# Minibinder mutants against a DUF2958 domain-containing protein

The target is a DUF2958 domain-containing protein from Pseudomonadota.

Target sequence: MSLLTQAQSAQLLANGCAMAEDRSFDPLPVVKLFLPDAKVCWVLGWIDPDTPDVAFGLCDSGLGVACVTPIQLSALQAIQGPQGRRVVADHSFVPRYSLSKYVSQARRDGHVID

Starting binder sequence: SPERAFRFMFIFFLRELLMVVRKALRKIHSHKKKKALKKIEKKAEKAEAKAKKIPPSNYMKIFVSLADRAKSIIAQ

A model of the two together, with the target as the first chain:
């Protein structure tokens, strides 16, 4: 089963294309992924159109620091948490803010709030 | 490269863990807690140094295991 739906992948790519045209573009994030057996999550904002296996998103390590990093989607699909749980999408996630606002809120609060 | 990008994220997570552990080592007076945190520090440093040799599928098992142990010791 794919980690992302076709609609999510298409929107992430569209955001990546918009970013390539306008470096000030601040995307609405598309999907929140998390490890069910840890406090680690990824809020994905775009896919690099030149390297579609690389997404970019807010990564929350669970240690009170969050930042936007490149993320290899195929590797993310393969990882396991400490009890062997796989990364899953948060189906209740509804993006309410731009990615940069999620980043600033996460840094203020020490974790992603959605 | 995609693999380099994901390794970068893992190294970033390990460096954040090291910052947390080193801050705690300056504040904690218990010799038992300090010894346990120093072991976590060394394991995180080793993982960072060997990141190219670690399969990406294991990154989160390693990181979360060390982070949870460190947080548990600090909270005691």
């Amino acid at each position: 089963m794919s980690l992302l739906t076709q609609a999510q992948s298409a929107q992430l790519l569209a955001n990546g294309c918009a970013m390539a045209e306008d470096r000030s573009f601040d995307p609405l994030p598309v999907v929140k992924l998390f490890l069910p057996d840890a406090k680690v999550c990824w809020v994905l904002g775009w896919i690099d159109p030149d390297t579609p296996d690389v997404a970019f998103g807010l990564c929350d390590s669970g240690l009170g620091v969050a930042c936007v990093t490149p993320i290899q989607l195929s590797a993310l699909q393969a990882i396991q948490g400490p009890q062997g749980r796989r990364v899953v999408a948060d189906h209740s996630f509804v993006p309410r803010y731009s990615l940069s606002k999620y980043v600033s809120q996460a840094r203020r609060d020490g974790h992603v709030i959605d | 490269s995609p693999e380099r990008a994901f390794r970068f994220m893992f190294i970033f997570f390990l460096r954040e863990l090291l910052m947390v552990v080193r801050k705690a080592l300056r504040k904690i007076h218990s010799h038992k807690k300090k010894k346990a945190l120093k072991k976590i520090e060394k394991k995180a440093e080793k993982a960072e140094a060997k990141a190219k040799k670690i399969p990406p599928s294991n990154y989160m098992k390693i990181f979360v295991s060390l982070a949870d142990r460190a947080k548990s010791i600090i909270a005691q």

All structures and binding effects here are computed rather than measured.

## Contacts along helices 1 and 3

With F12H and K61A in the binder, predicted binding stays about level with the starting design, which serves as the reference. Binder Phe12, on helix 1, lies against target Cys67, which His12 only grazes. Binder Lys61, on helix 3, packs against and hydrogen-bonds to target Gln80, whereas Ala61 just brushes target Ile79. Binder Pro2 also loses target Thr51, Asp53 and Val54. These contacts appear dispensable, although the two mutations could offset each other.

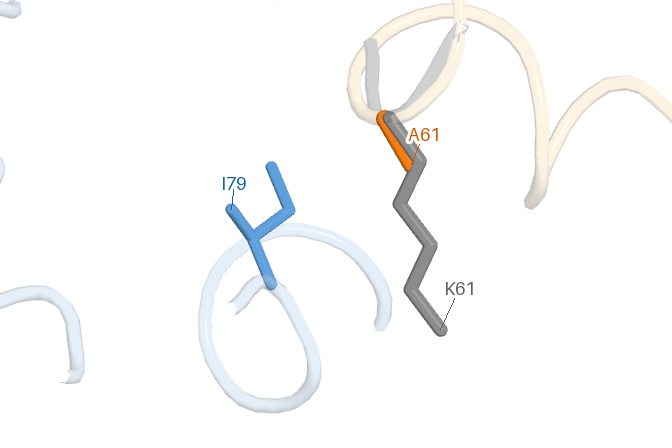
K61A near target Ile79, with the old binder laid onto the new pose and, as in all close-ups, the old side chain gray, the new one orange and target residues blue. Here and below, any dashes link polar atoms that lie close in one sampled model; the text follows the consensus of the predictions, so the two can differ.

For M60W, the predicted affinity shows a large decline from the reference. Binder Met60 sits among target Leu35, Trp42 and Ile79, a hydrophobic group to which a flexible side chain can mould itself. The mutant cannot be placed reliably on the target, so its contacts are unknown, but a rigid indole is plausibly too bulky here.

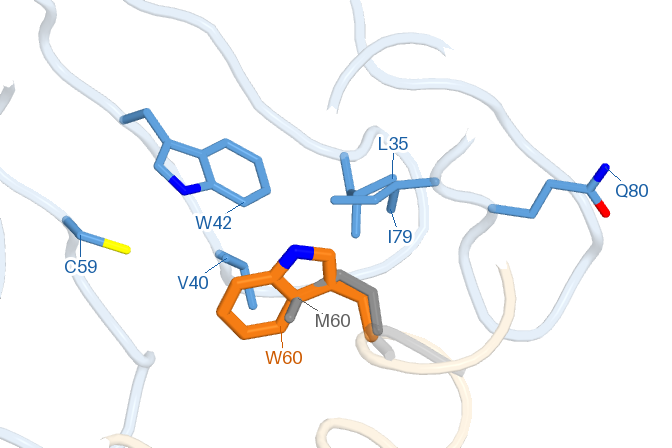
M60W among target Leu35, Val40, Trp42, Cys59, Ile79 and Gln80.

The F63Q mutant is predicted to bind less strongly than the reference. The ring of binder Phe63 rests on target Ser61 and Leu63, and with glutamine no dependable binding arrangement emerges. A polar amide is probably a poor substitute for a flat, nonpolar face against the leucine.

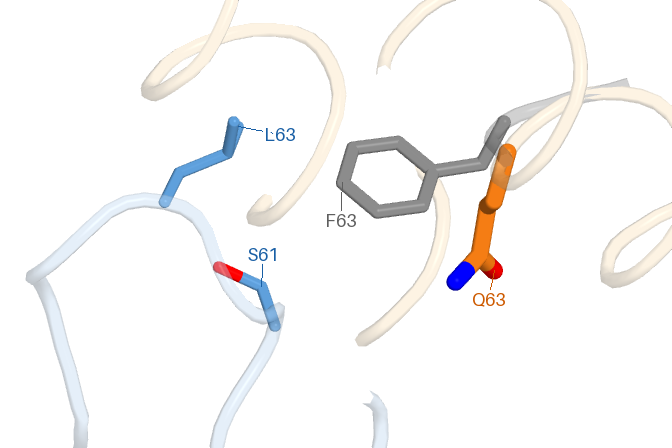
F63Q beside target Ser61 and Leu63, with the mutant laid onto the reference pose.

F13T is predicted to give much weaker binding. Binder Phe13 reaches from helix 1 to target Cys59 and Ser61, while the mutant's position on the target is uncertain. Threonine is short and branched next to the backbone, so it may leave that surface uncovered while also suiting the helix less well.

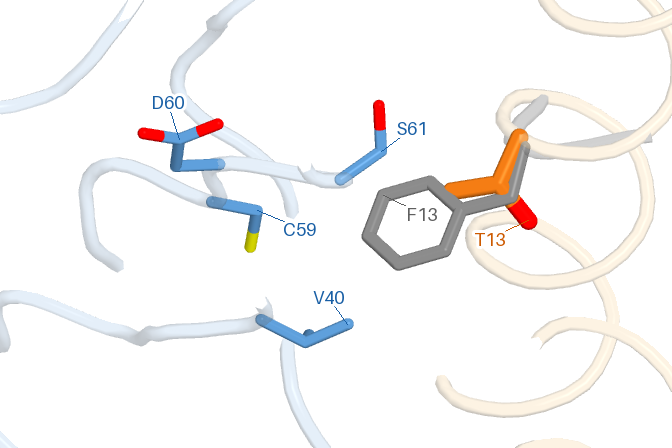
F13T laid onto the reference pose, with target Val40, Cys59, Asp60 and Ser61.

Given A5G and V64W together, modelled binding drops sharply. In the reference, binder Ala5 touches target Pro70, and binder Val64 fits against target Ala38 and Pro82. The mutant has no well-defined pose. Glycine could loosen helix 1 and tryptophan could crowd the target's loops, but their effects cannot be separated.

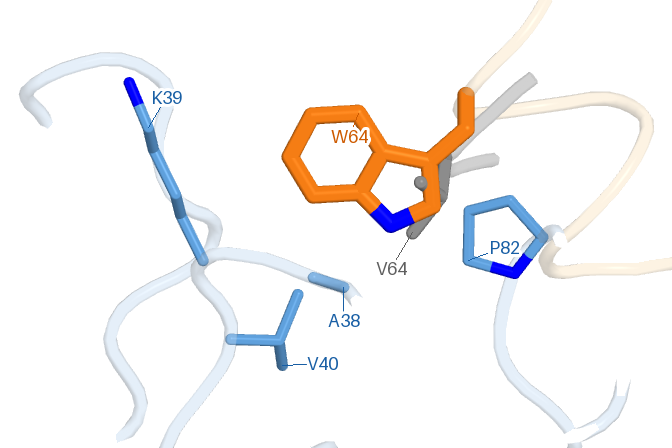
V64W with target Ala38, Lys39, Val40 and Pro82.

For V20N, computed affinity shows no real departure from the reference. Binder Val20 only skims target Leu63, and Asn20 does the same. A side chain so peripheral probably stays largely in water, where an amide costs little.

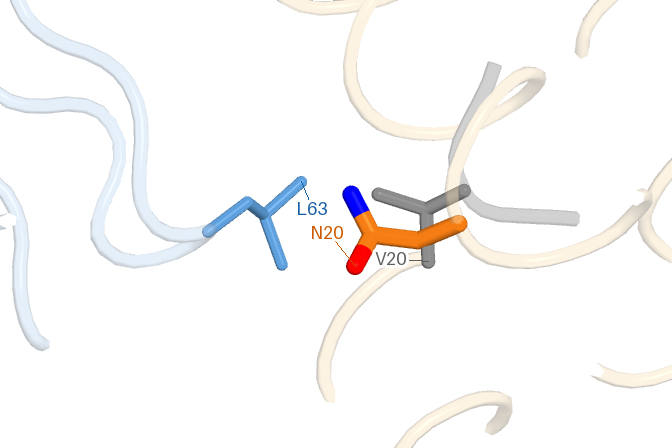
V20N next to target Leu63.

## Around target Trp42 and Cys59

The mutant carrying A5L and M60V is expected to bind more weakly than the reference. It enlarges the binder side chain facing target Pro70 and shortens the one reaching target Leu35, Trp42 and Ile79. No trustworthy model of the new contacts results. Valine may fall short of the surface that methionine covers, though Leu5 could equally be responsible.

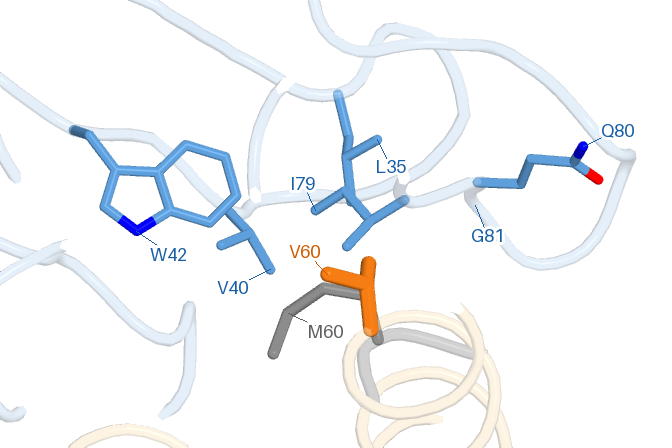
M60V laid onto the reference pose, among target Leu35, Val40, Trp42, Ile79, Gln80 and Gly81.

For F12S with F13Y, the predicted effect is weaker binding. Serine removes the binder ring that meets target Cys67, and tyrosine adds a hydroxyl to the ring against target Cys59 and Ser61. Where the new side chains sit is unresolved. Burying a hydroxyl without a partner is costly, so a preference for phenylalanine at position 13 would fit both this mutant and F13T, but Ser12 may contribute.

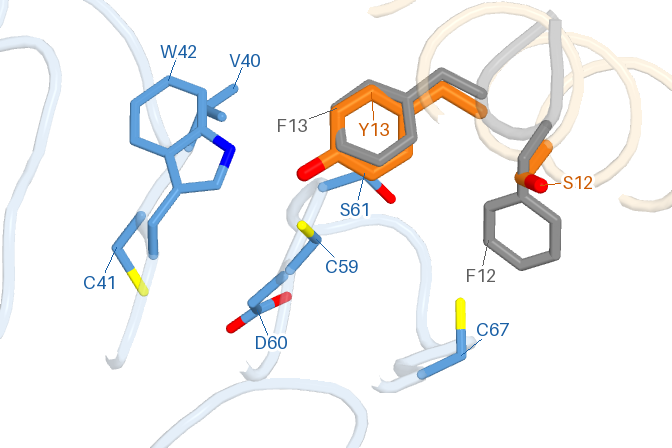
F13Y and F12S with target residues including Trp42, Cys59, Ser61 and Cys67.

With A5L and M9E, computed binding falls below the reference. Binder Ala5 meets target Pro70 and binder Met9 lies on target Trp42, but the mutant finds no convincing placement. Glutamate would bring a charge to an aromatic surface better suited to methionine. Since both mutants containing A5L fare worse, the leucine also remains a possible cause.

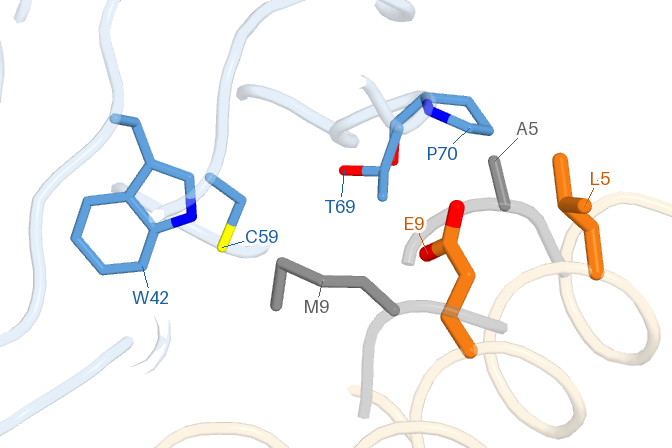
M9E and A5L with target Trp42, Cys59, Thr69 and Pro70.

## The target's Ser61–Leu63 loop and the binder's N-terminus

A67E brings a steep decline in predicted affinity. Binder Ala67, on helix 3, makes only glancing contact with target Leu63, and the glutamate mutant cannot be positioned with confidence. So slight a contact does not explain the loss. One possibility is that the carboxylate is repelled by nearby backbone carbonyls of the target.

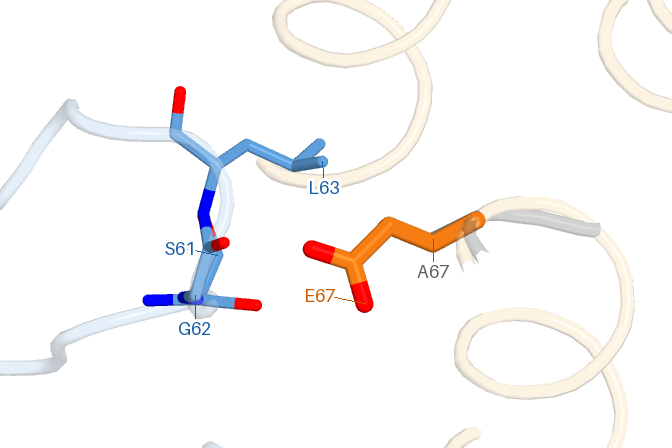
A67E laid onto the reference pose, beside target Ser61, Gly62 and Leu63.

The F63N mutant is modelled to bind far less strongly than the reference. Again the binder gives up the ring that covers target Ser61 and Leu63, and again the resulting pose is unreliable. Both amides tried here do poorly, suggesting a need for nonpolar bulk. Asparagine may fare worse than glutamine because it is shorter and less comfortable in a helix.

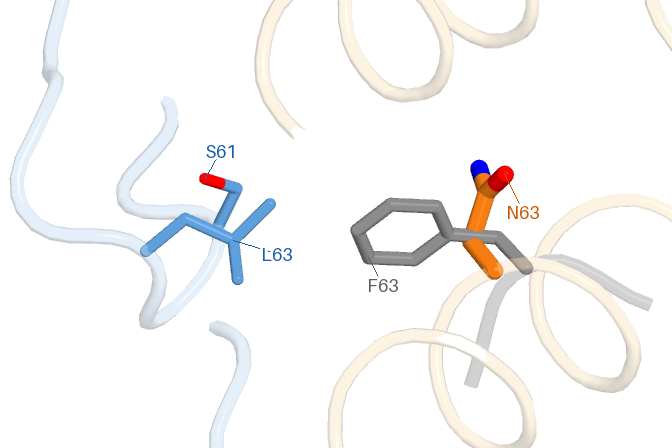
F63N with target Ser61 and Leu63.

P2Q is expected to weaken binding. Binder Pro2, at the start of helix 1, contacts target Thr51, Asp53, Val54 and Gln72, while no partners can be assigned to Gln2. The F12H and K61A mutant sheds most of these contacts at no evident cost, so proline may matter more for shaping the start of the helix than for its packing.

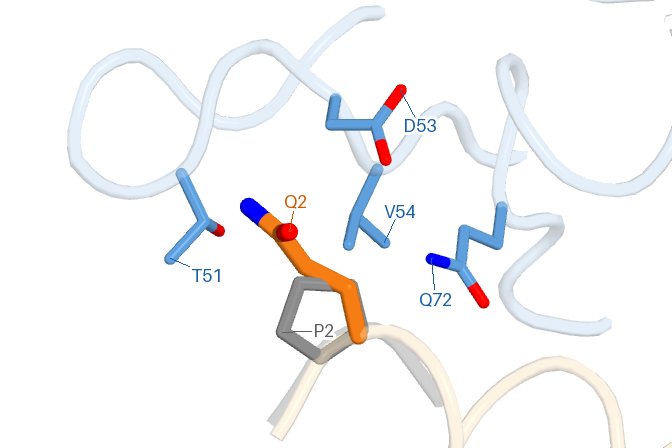
P2Q with target Thr51, Asp53, Val54 and Gln72.

Given A67R, predicted binding rises greatly, and this mutant becomes the reference. Where alanine scarcely reaches target Leu63, binder Arg67 hydrogen-bonds to the backbone of target Lys39 and Ser61 and lies against target Lys39, Gly62 and Leu63. Arginine has the length and the donor groups to reach backbone carbonyls on both loops. Glutamate cannot donate such bonds, which may explain the opposite outcomes at this position.

The binder also shifts on the target. Its Ala5 gains target Gln72 and Ala75, its Phe6 gains target Ala78, and its Pro2 leaves target Thr51, Asp53 and Val54. Some of the benefit may come from this reseating.

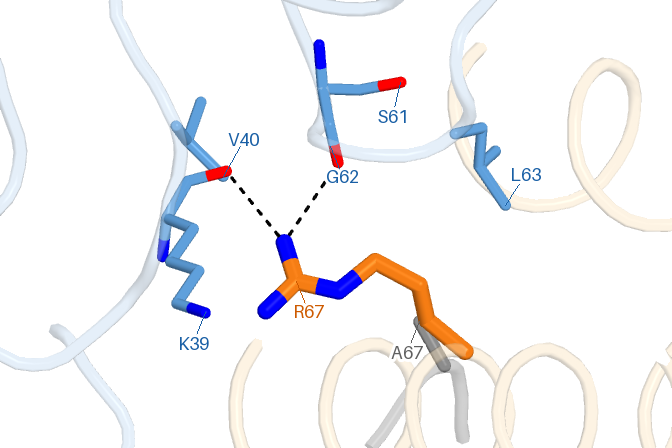
A67R with target Lys39, Val40, Ser61, Gly62 and Leu63.

## The edges near target Gln80 and Val65

For K61R, made with Arg67 in place, predicted affinity declines from the reference. In the shifted pose, binder Lys61 rests against target Pro82. Arg61 gives that up and only brushes target Gln80, although binder Phe12 picks up target Thr69. Alanine is tolerated at position 61 alongside F12H in the earlier pose, so the cost may reflect an awkward fit of the broad guanidinium group more than a need for lysine.

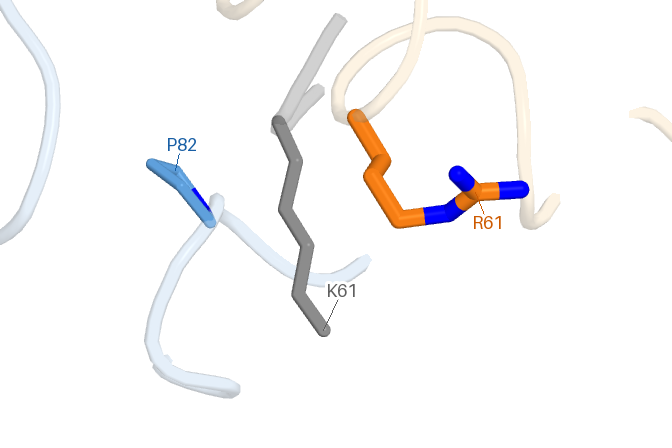
K61R next to target Pro82.

The mutant with F8N and S57N is predicted to bind more strongly than the reference, and it takes over that role, keeping Arg67. Binder Phe8 has no consistent target contact, while Asn8 lightly touches target Gln72. At binder position 57, serine and asparagine alike just graze target Gln80. Elsewhere, binder Phe12 gains target Thr69 and binder Met19 gains target Val65, while binder Phe13 loses target Val40. The asparagines' own contacts hardly explain the gain. It may come from a small adjustment along helix 1, and neither mutation can be credited alone.

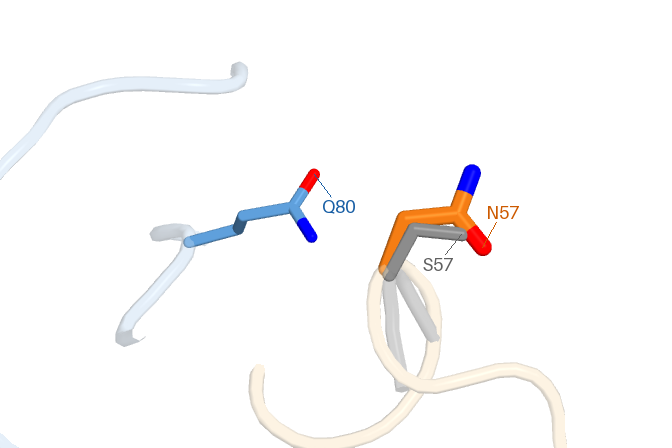
S57N next to target Gln80.

V20I is predicted to leave binding neither stronger nor weaker, and it is not carried forward. In the current reference, binder Val20 lies against target Leu63 and Val65, and Ile20 keeps only Val65. Together with V20N in the earlier pose, this suggests a tolerant position where extra hydrophobic bulk adds little.

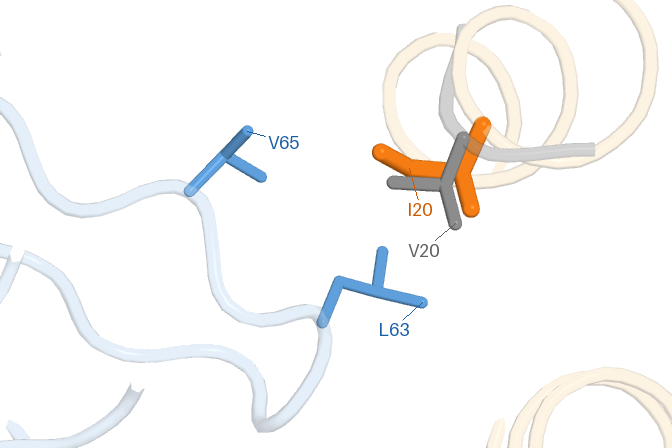
V20I with target Leu63 and Val65.

## The whole interface

The best design of the series carries F8N, S57N and A67R. It is predicted to bind far better than the starting design, and its interface is modelled with confidence.

Final binder sequence: SPERAFRNMFIFFLRELLMVVRKALRKIHSHKKKKALKKIEKKAEKAEAKAKKIPPNNYMKIFVSLRDRAKSIIAQ

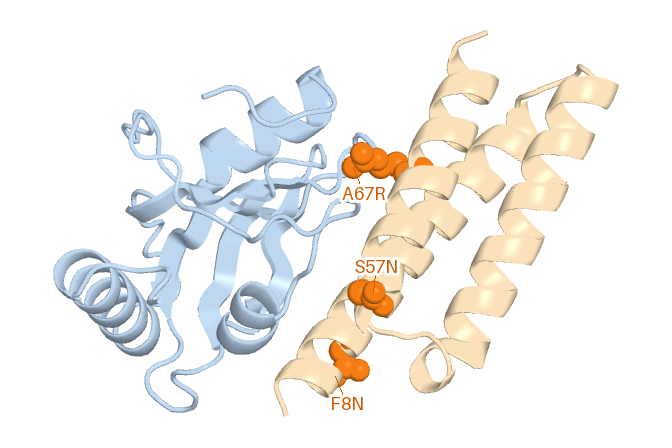
The final complex, with the target pale blue, the binder pale orange and the side chains changed by F8N, S57N and A67R as orange spheres.

For this target, the predictions favor a hydrophobic face on helices 1 and 3, bordered by hydrogen bonds to the target's loops. The clearest gain comes from arginine at binder position 67, which reaches the backbone of target Lys39 and Ser61. In the final model, binder Glu16 also hydrogen-bonds to target Ser61 and binder Lys71 to the backbone of target Gly62, though no mutant tests either.

Within the hydrophobic face, the predictions favor binder Phe13 against target Cys59 and Ser61, binder Phe63 against target Ser61 and Leu63, and a flexible binder Met60 between target Leu35 and the Gln80–Pro82 loop. Proline is preferred to glutamine at binder position 2, despite having no packing contact in the final model. Support for the binder's small Ala5, its compact Val64 and its Met9 on target Trp42 comes only from double mutants. Binder position 20 looks permissive, and Asn8 and Asn57 are favored as a pair.

The mutations to avoid, by these predictions, are small or polar replacements for the rings at binder positions 13 and 63, tryptophan at 60, glutamate at 67 and arginine at 61.